Biochemist: The target is a carrier domain-containing protein from Chlorobiaceae.

Target sequence: MASLSKDEIREQLLRYLDETFPLFDPEAPDDTPMTEHGVDSLGTTNIVVHLEQRYLIRIDDSEITRANLGSVGALANFLDAKLNA

Starting antibody Fv, numbered sequentially along each chain: VH: EVQLQESGPSLVKPSQTLSLTCSVTGDSVTSGFWSWIRKFPGNKLEYMGYINSIENTYYHPSLKSRISITRDTSKNQYYLQLNSVTTEDTATYYCASPRHMVWGAGTTVTVSS VL: DIVLTQSPATLSVTPGDSVSLSCRASQSVETILHWYQQKSHESPRLLIKYASKLESGIPSRFSGSGSGTDFTLSINSVETEDFGMYFCQQLFEPPFTFGGGTKLEIK

Folding the sequences together gives this model.
């Protein structure tokens, strides 16, 4: 199985966020806080569940942080590290 | 720049189906969420529903039995269909993009025999 | 449905007055609340996004504050072009409901 590149991960994240969150702006800078895309606490939970199911990974409560999940860039970095560890 | 423009009949008879078109330029209806909103006489706004990039829809519970929102990606348009209208459906109808925070100019529809 | 209650329903002022418009939500919407202005025969115009962020091109006399359930739109020194309807909308959860509006009119 070919591993996912970080660019491929980012593209998959962008599609998911675009399909899921009405206020998500796919053209915003990758360091834009998720709160500025209208993502609330329920939205963060939906992201975690999506990542666990889509990529067959486990995300511990201690990993649910702004550093890991707080922007598109953070999500891409976090998921890249999880999948390629 | 993103622009939305509503089109359709200005007069519909009771019990008929109201059909409206939103034409979108500057963005693709295959991306994001696309909404219908209406404003009643007396300035009350009602959120009617949306269609998203994968054709998932949300409909306001009060309209769920009568409303349909669809799209045509080849024309870059999305549509409102409201069945079995009554005079209480008389309103100005807007299409809107939540993420661009842009509304169409609106189209006034009167339901009258 | 999340109910947004705007008050007052009508606010009569003289140009130059400063005013505050209230929007109260029936449950927390965090900061995912926008303010619109609508003049007769026009589509709504975005003023404030995410409770407090001024939209580009909107005069700095407009400002917004609040989070959770209590939100305020403030207009410092009202100008004649500011008269019209003002709506809040929450986009926290569907249906993305609107307040009943505040009419700002000349005294």
């Amino acid at each position: 199985m070919a591993s996912l590149s970080k660019d491929e991960i980012r593209e998959q994240l962008l599609r998911y966020l675009d399909e899921t969150f009405p206020l998500f702006d796919p053209e915003a800078p990758d360091d834009t806080p998720m709160t500025e895309h209208g993502v609330d606490s329920l939205g963060t939970t939906n992201i975690v569940v999506h990542l666990e199911q889509r990529y067959l990974i486990r995300i511990d409560d201690s990993e649910i942080t702004r550093a890991n999940l707080g922007s598109v860039g953070a999500l891409a970095n976090f998921l890249d590290a999880k999948l390629n560890a | 720049e993103v622009q939305l423009q509503e089109s359709g009949p200005s007069l519909v008879k009771p019990s008929q189906t109201l059909s409206l078109t939103c034409s979108v330029t500057g963005d693709s209806v295959t991306s994001g969420f696309w909404s219908w909103i209406r404003k009643f006489p007396g300035n009350k706004l009602e959120y009617m529903g949306y269609i998203n990039s994968i054709e998932n829809t949300y409909y306001h519970p009060s309209l769920k039995s009568r409303i349909s929102i669809t799209r045509d990606t080849s024309k870059n348009q999305y549509y409102l269909q409201l069945n079995s209208v009554t005079t209480e459906d008389t309103a100005t109808y807007y299409c809107a993009s939540p993420r661009h925070m842009v509304w169409g100019a609106g189209t006034t529809v009167t339901v009258s025999s | 449905d999340i109910v947004l209650t705007q008050s007052p329903a009508t606010l009569s002022v003289t140009p130059g007055d400063s005013v505050s418009l209230s929007c109260r939500a029936s449950q927390s919407v965090e900061t995912i609340l926008h303010w619109y202005q609508q003049k007769s025969h026009e589509s709504p115009r975005l003023l404030i996004k995410y409770a407090s962020k001024l939209e580009s091109g909107i005069p700095s006399r407009f400002s917004g504050s609040g989070s959770g359930t209590d939100f305020t739109l403030s207009i410092n020194s009202v100008e004649t072009e500011d008269f019209g309807m003002y709506f809040c909308q929450q986009l926290f959860e569907p249906p993305f409901t609107f307040g009943g509006g505040t009419k700002l009119e000349i005294k």

Structural biologist: All structures and outcomes here are computed predictions, and none has been confirmed by experiment.

Biochemist: What happens when H:F33H and L:F92G are made together?

Structural biologist: The pair is predicted to diminish binding sharply. In the parent sequence, H:F33 in CDR-H1 lies against target E19, T20, F21 and P22, while L:F92 in CDR-L3 rests on target D40. Histidine is smaller and more polar than phenylalanine, and glycine has no side chain, so both patches could suffer. The variant has no reliable bound arrangement, and this result cannot divide the blame.

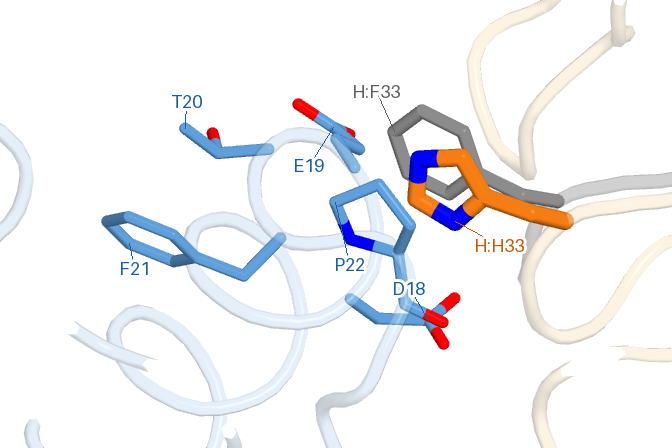
H:F33H overlaid on the parent's pose near target E19 to P22, with the old side chain gray, the new one orange and target residues blue. These views use one predicted model apiece and draw its polar contacts as dashes; the description keeps to bonds found in a majority of the models.

Biochemist: And H:F33H on its own?

Structural biologist: It too is expected to be a much weaker binder, again without a dependable pose. The heavy-chain replacement is therefore enough for a large loss, and the effect of L:F92G remains unknown. I infer that the stretch where the target's helix runs into a loop prefers a broad, nonpolar ring.

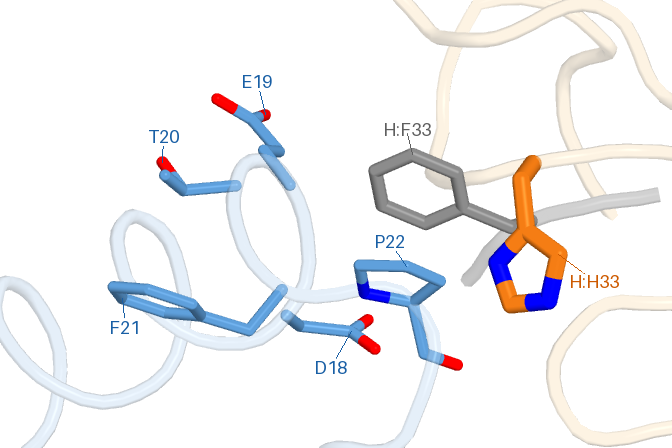
H:F33H beside target D18, E19, T20, F21 and P22.

Biochemist: How does H:I54H fare with H:R99F?

Structural biologist: That combination is computed to be strongly unfavorable. H:I54 in CDR-H2 normally leans on target E19. H:R99 in CDR-H3 forms a salt bridge with target D18 and also touches L23, F24 and P26. Phenylalanine cannot supply that charge, and histidine makes position 54 more polar, but with no trustworthy placement of the variant, either could be responsible.

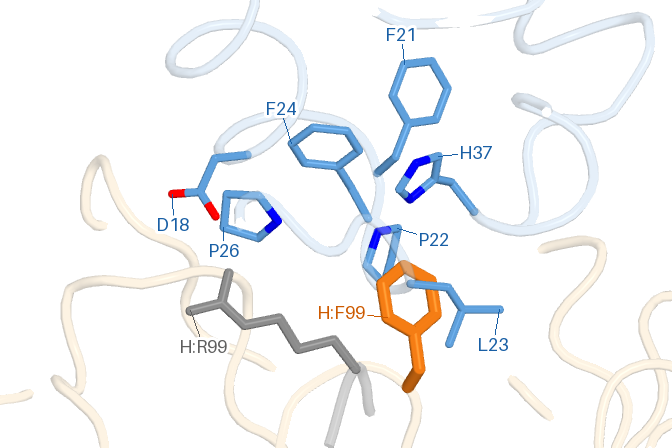
H:R99F superimposed on the parent's pose, with target D18, L23, F24 and P26 among the residues drawn.

Biochemist: What about threonine, in H:F33T?

Structural biologist: Binding is predicted to diminish greatly. Threonine is short and carries a hydroxyl, so it probably cannot span the four target residues that phenylalanine covers. No convincing complex emerges to show what it touches instead.

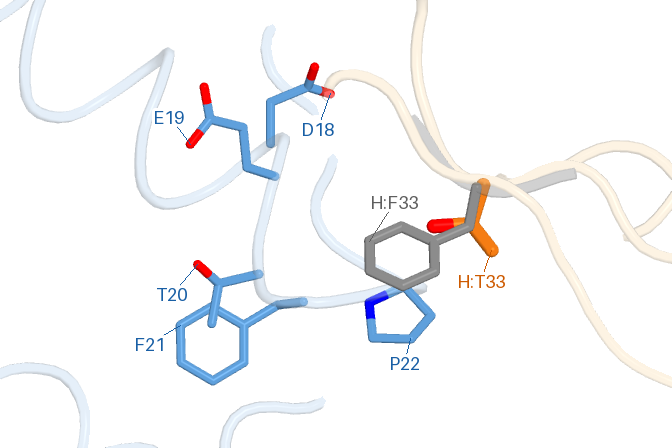
H:F33T placed on the parent's pose alongside target D18 to P22.

Biochemist: What does H:S53H do in CDR-H2?

Structural biologist: We expect a far weaker binder. H:S53 only grazes target D18 and E19, so there is little direct contact to lose, and the old contacts don't explain so large a drop. A ring may crowd a spot where serine fits, but the variant's position is too uncertain to tell.

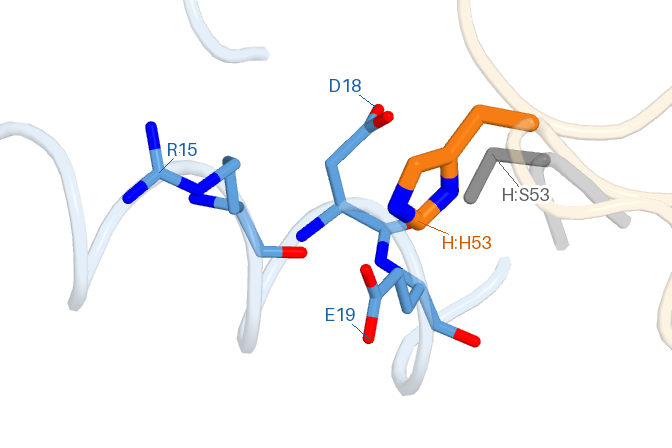
H:S53H overlaid on the parent's pose near target R15, D18 and E19.

Biochemist: And valine, with H:F33V?

Structural biologist: This replacement is computed to be highly unfavorable, and it yields no credible pose. Valine is nonpolar but has much less reach than phenylalanine. Taken with histidine and threonine, that suggests the target surface from E19 to P22 needs both size and hydrophobic character.

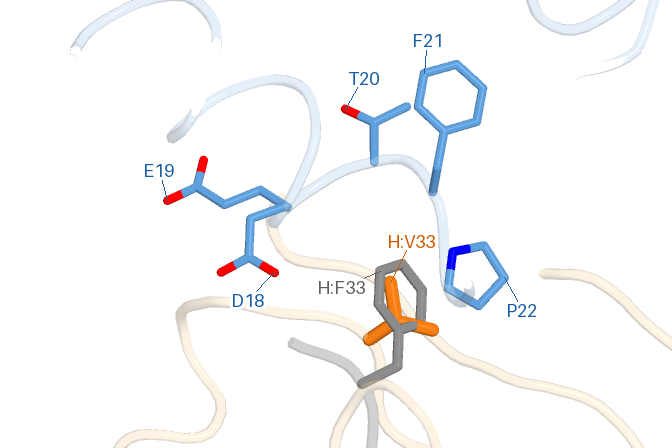
H:F33V next to target D18 through P22.

Biochemist: What is the effect of H:R99F alone?

Structural biologist: It is predicted to diminish binding severely, so the earlier pair did not need H:I54H to produce a large loss. Arginine can lay its long chain along the target's loop while its charged tip pairs with D18. Phenylalanine offers packing without the charge, which is a plausible cause, although no well-defined complex is available to check. The parent sequence is still the starting one.

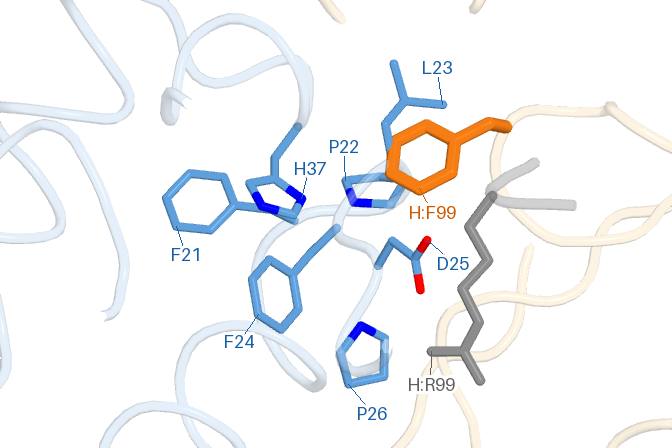
H:R99F with the target loop from F21 to P26, and target H37.

Biochemist: How about the neighboring position, H:P98V?

Structural biologist: That variant is expected to be a stronger binder. Valine sits against target P22, just as proline does. Next door, H:R99 picks up packing with target D25 and gives up F24. Replacing proline frees the backbone while keeping a compact nonpolar side chain, so CDR-H3 may settle a little differently, though the contacts don't establish the cause. H:P98V becomes part of the parent sequence.

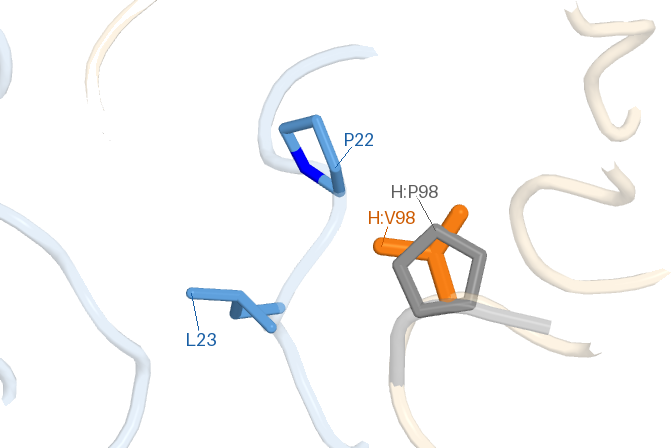
H:P98V beside target P22 and L23.

Biochemist: With H:V98 in place, what does H:F33H do?

Structural biologist: Relative to the new parent sequence, it is computed to be unfavorable. This time the interface can be read: histidine holds on to target P22 but loses E19, T20 and F21. That supports the idea that phenylalanine's value lies in covering the whole stretch.

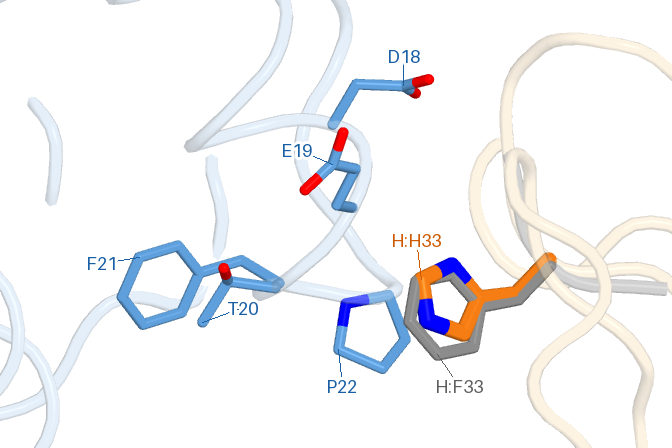
H:F33H shown with target D18, E19, T20, F21 and P22.

Biochemist: What about L:L91S in CDR-L3?

Structural biologist: Serine there is predicted to diminish binding substantially. L:L91 nestles against target L23, a typical hydrophobic pairing, whereas serine hardly reaches it. The small polar side chain probably leaves the target's leucine poorly covered.

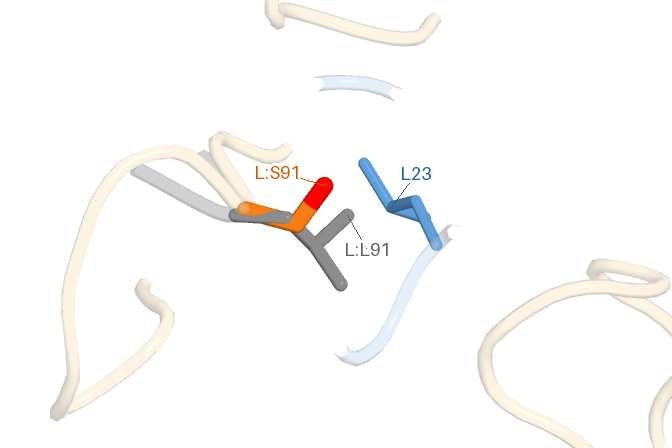
L:L91S and target L23.

Biochemist: And H:G32R in CDR-H1?

Structural biologist: It is expected to be a much weaker binder. H:G32 hydrogen-bonds to target D18 through its backbone. Arginine might seem a natural partner for aspartate, but glycine allows a close approach and backbone angles that other residues find difficult. A long side chain may disrupt that fit, although the variant has no reliable pose to confirm it.

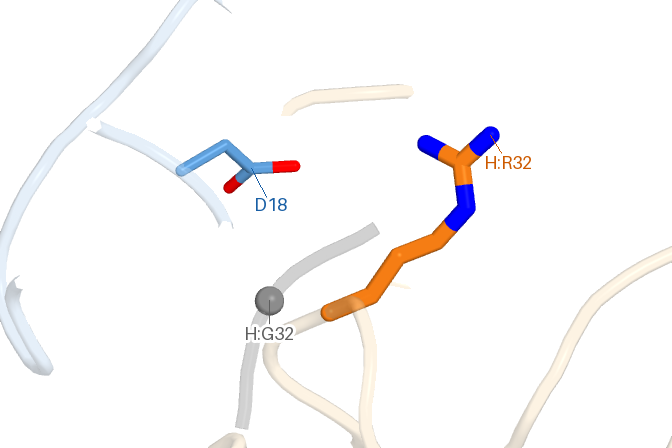
H:G32R near target D18.

Biochemist: How does H:F33H behave together with L:T31S?

Structural biologist: The two are computed to be unfavorable. Histidine touches target E19 and P22 but misses T20 and F21. Position L:31 in CDR-L1 makes no consistent contact as either threonine or serine. The loss resembles that of H:F33H alone on this parent sequence.

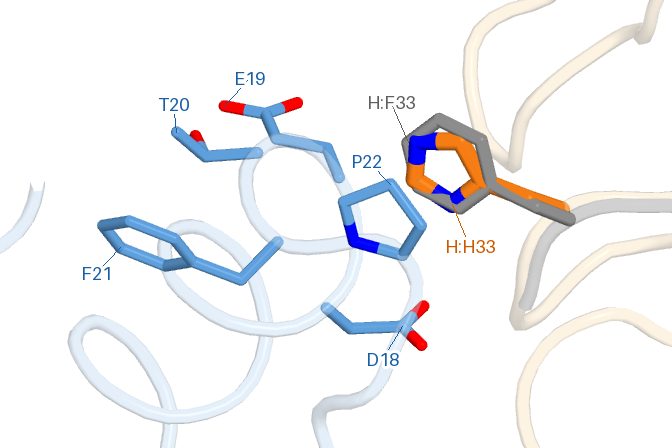
H:F33H in the variant with L:T31S, facing target D18 to P22.

Biochemist: And H:V29I paired with H:F33H?

Structural biologist: Again binding is predicted to diminish. Neither valine nor isoleucine at H:29 engages the target steadily, and histidine keeps only P22. H:S53 gains a hydrogen bond to target D18, but that apparently does not make up for the missing packing.

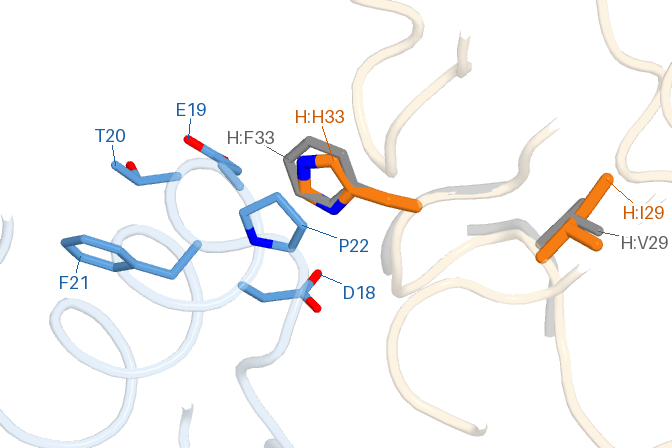
H:F33H and H:V29I, with target D18 to P22.

Biochemist: What comes of H:F33H plus H:S53G?

Structural biologist: The expectation is a weaker binder. Histidine is once more confined to target P22, and glycine gives up serine's faint contact with D18 and E19. H:R99 also loses its packing on target D25. A close approach of like charges, between H:D27 and target E27, disappears, yet any relief is evidently insufficient. The parent sequence still carries only H:P98V.

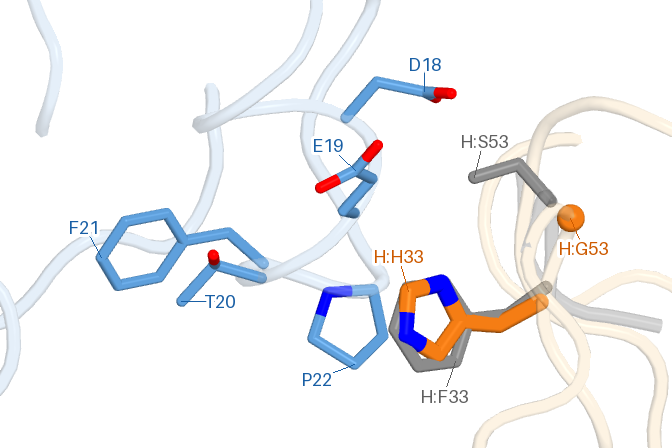
H:F33H and H:S53G alongside target D18 to P22.

Biochemist: What about L:E30N with L:L91I?

Structural biologist: Together they are predicted to boost binding. L:E30 in CDR-L1 lies against target D40, bringing two negative charges close. Asparagine removes that pairing and forms a hydrogen bond to D40. Isoleucine at L:91 keeps the contact with target L23 that serine nearly loses. Charge relief is an attractive explanation, but neither replacement appears alone, so the gain belongs to the pair. Both are kept.

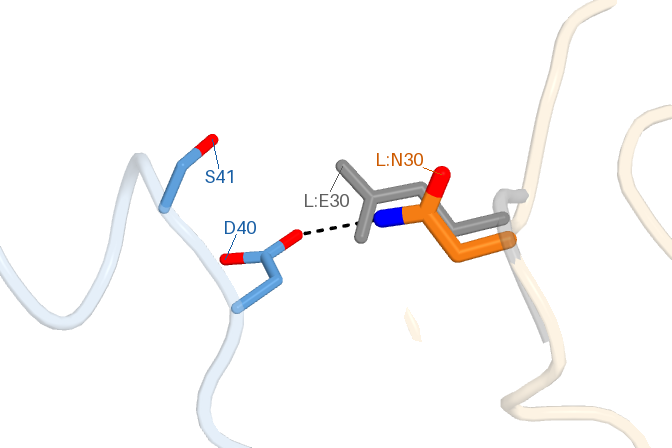
L:E30N beside target D40 and S41.

Biochemist: Which design comes out best overall?

Structural biologist: The one with H:P98V, L:E30N and L:L91I. It is expected to be a much stronger binder than the starting antibody, with moderate confidence in the modelled interface.

Final sequence: VH: EVQLQESGPSLVKPSQTLSLTCSVTGDSVTSGFWSWIRKFPGNKLEYMGYINSIENTYYHPSLKSRISITRDTSKNQYYLQLNSVTTEDTATYYCASVRHMVWGAGTTVTVSS VL: DIVLTQSPATLSVTPGDSVSLSCRASQSVNTILHWYQQKSHESPRLLIKYASKLESGIPSRFSGSGSGTDFTLSINSVETEDFGMYFCQQIFEPPFTFGGGTKLEIK

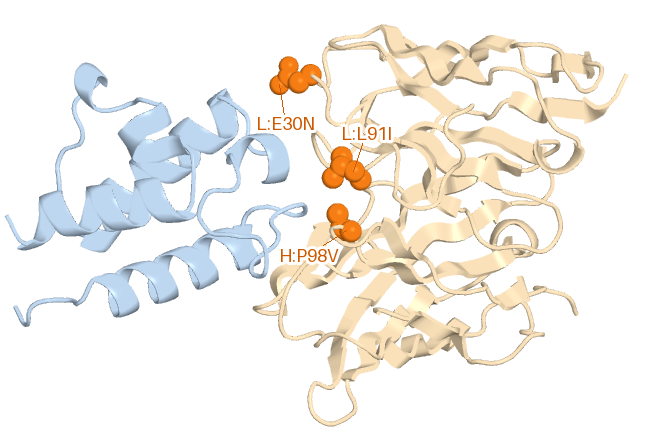
The whole final complex, with the target pale blue, the binder pale orange and side chains that differ from the start as orange spheres.

Biochemist: So what does this target want from a binder?

Structural biologist: The predictions favor nonpolar cover for the target's loop around P22 and L23. That means phenylalanine at H:33 across E19 to P22, valine over proline at H:98, and a branched hydrophobic side chain at L:91 against L23. L:F96 on P22 and L:Y50 on L23 add to that patch, though neither is varied here.

Around it, they favor partners suited to the target's acidic residues. Target D18 takes a salt bridge from H:R99 and hydrogen bonds from H:S31 and the backbone of H:G32. Near target D40, a neutral hydrogen-bonding asparagine at L:30 looks preferable to glutamate, with the caveat that it comes alongside L:L91I.

They argue against smaller or more polar side chains at H:33, serine at L:91, trading the charge of H:R99 for an aromatic ring, and adding bulk at H:32 or H:53.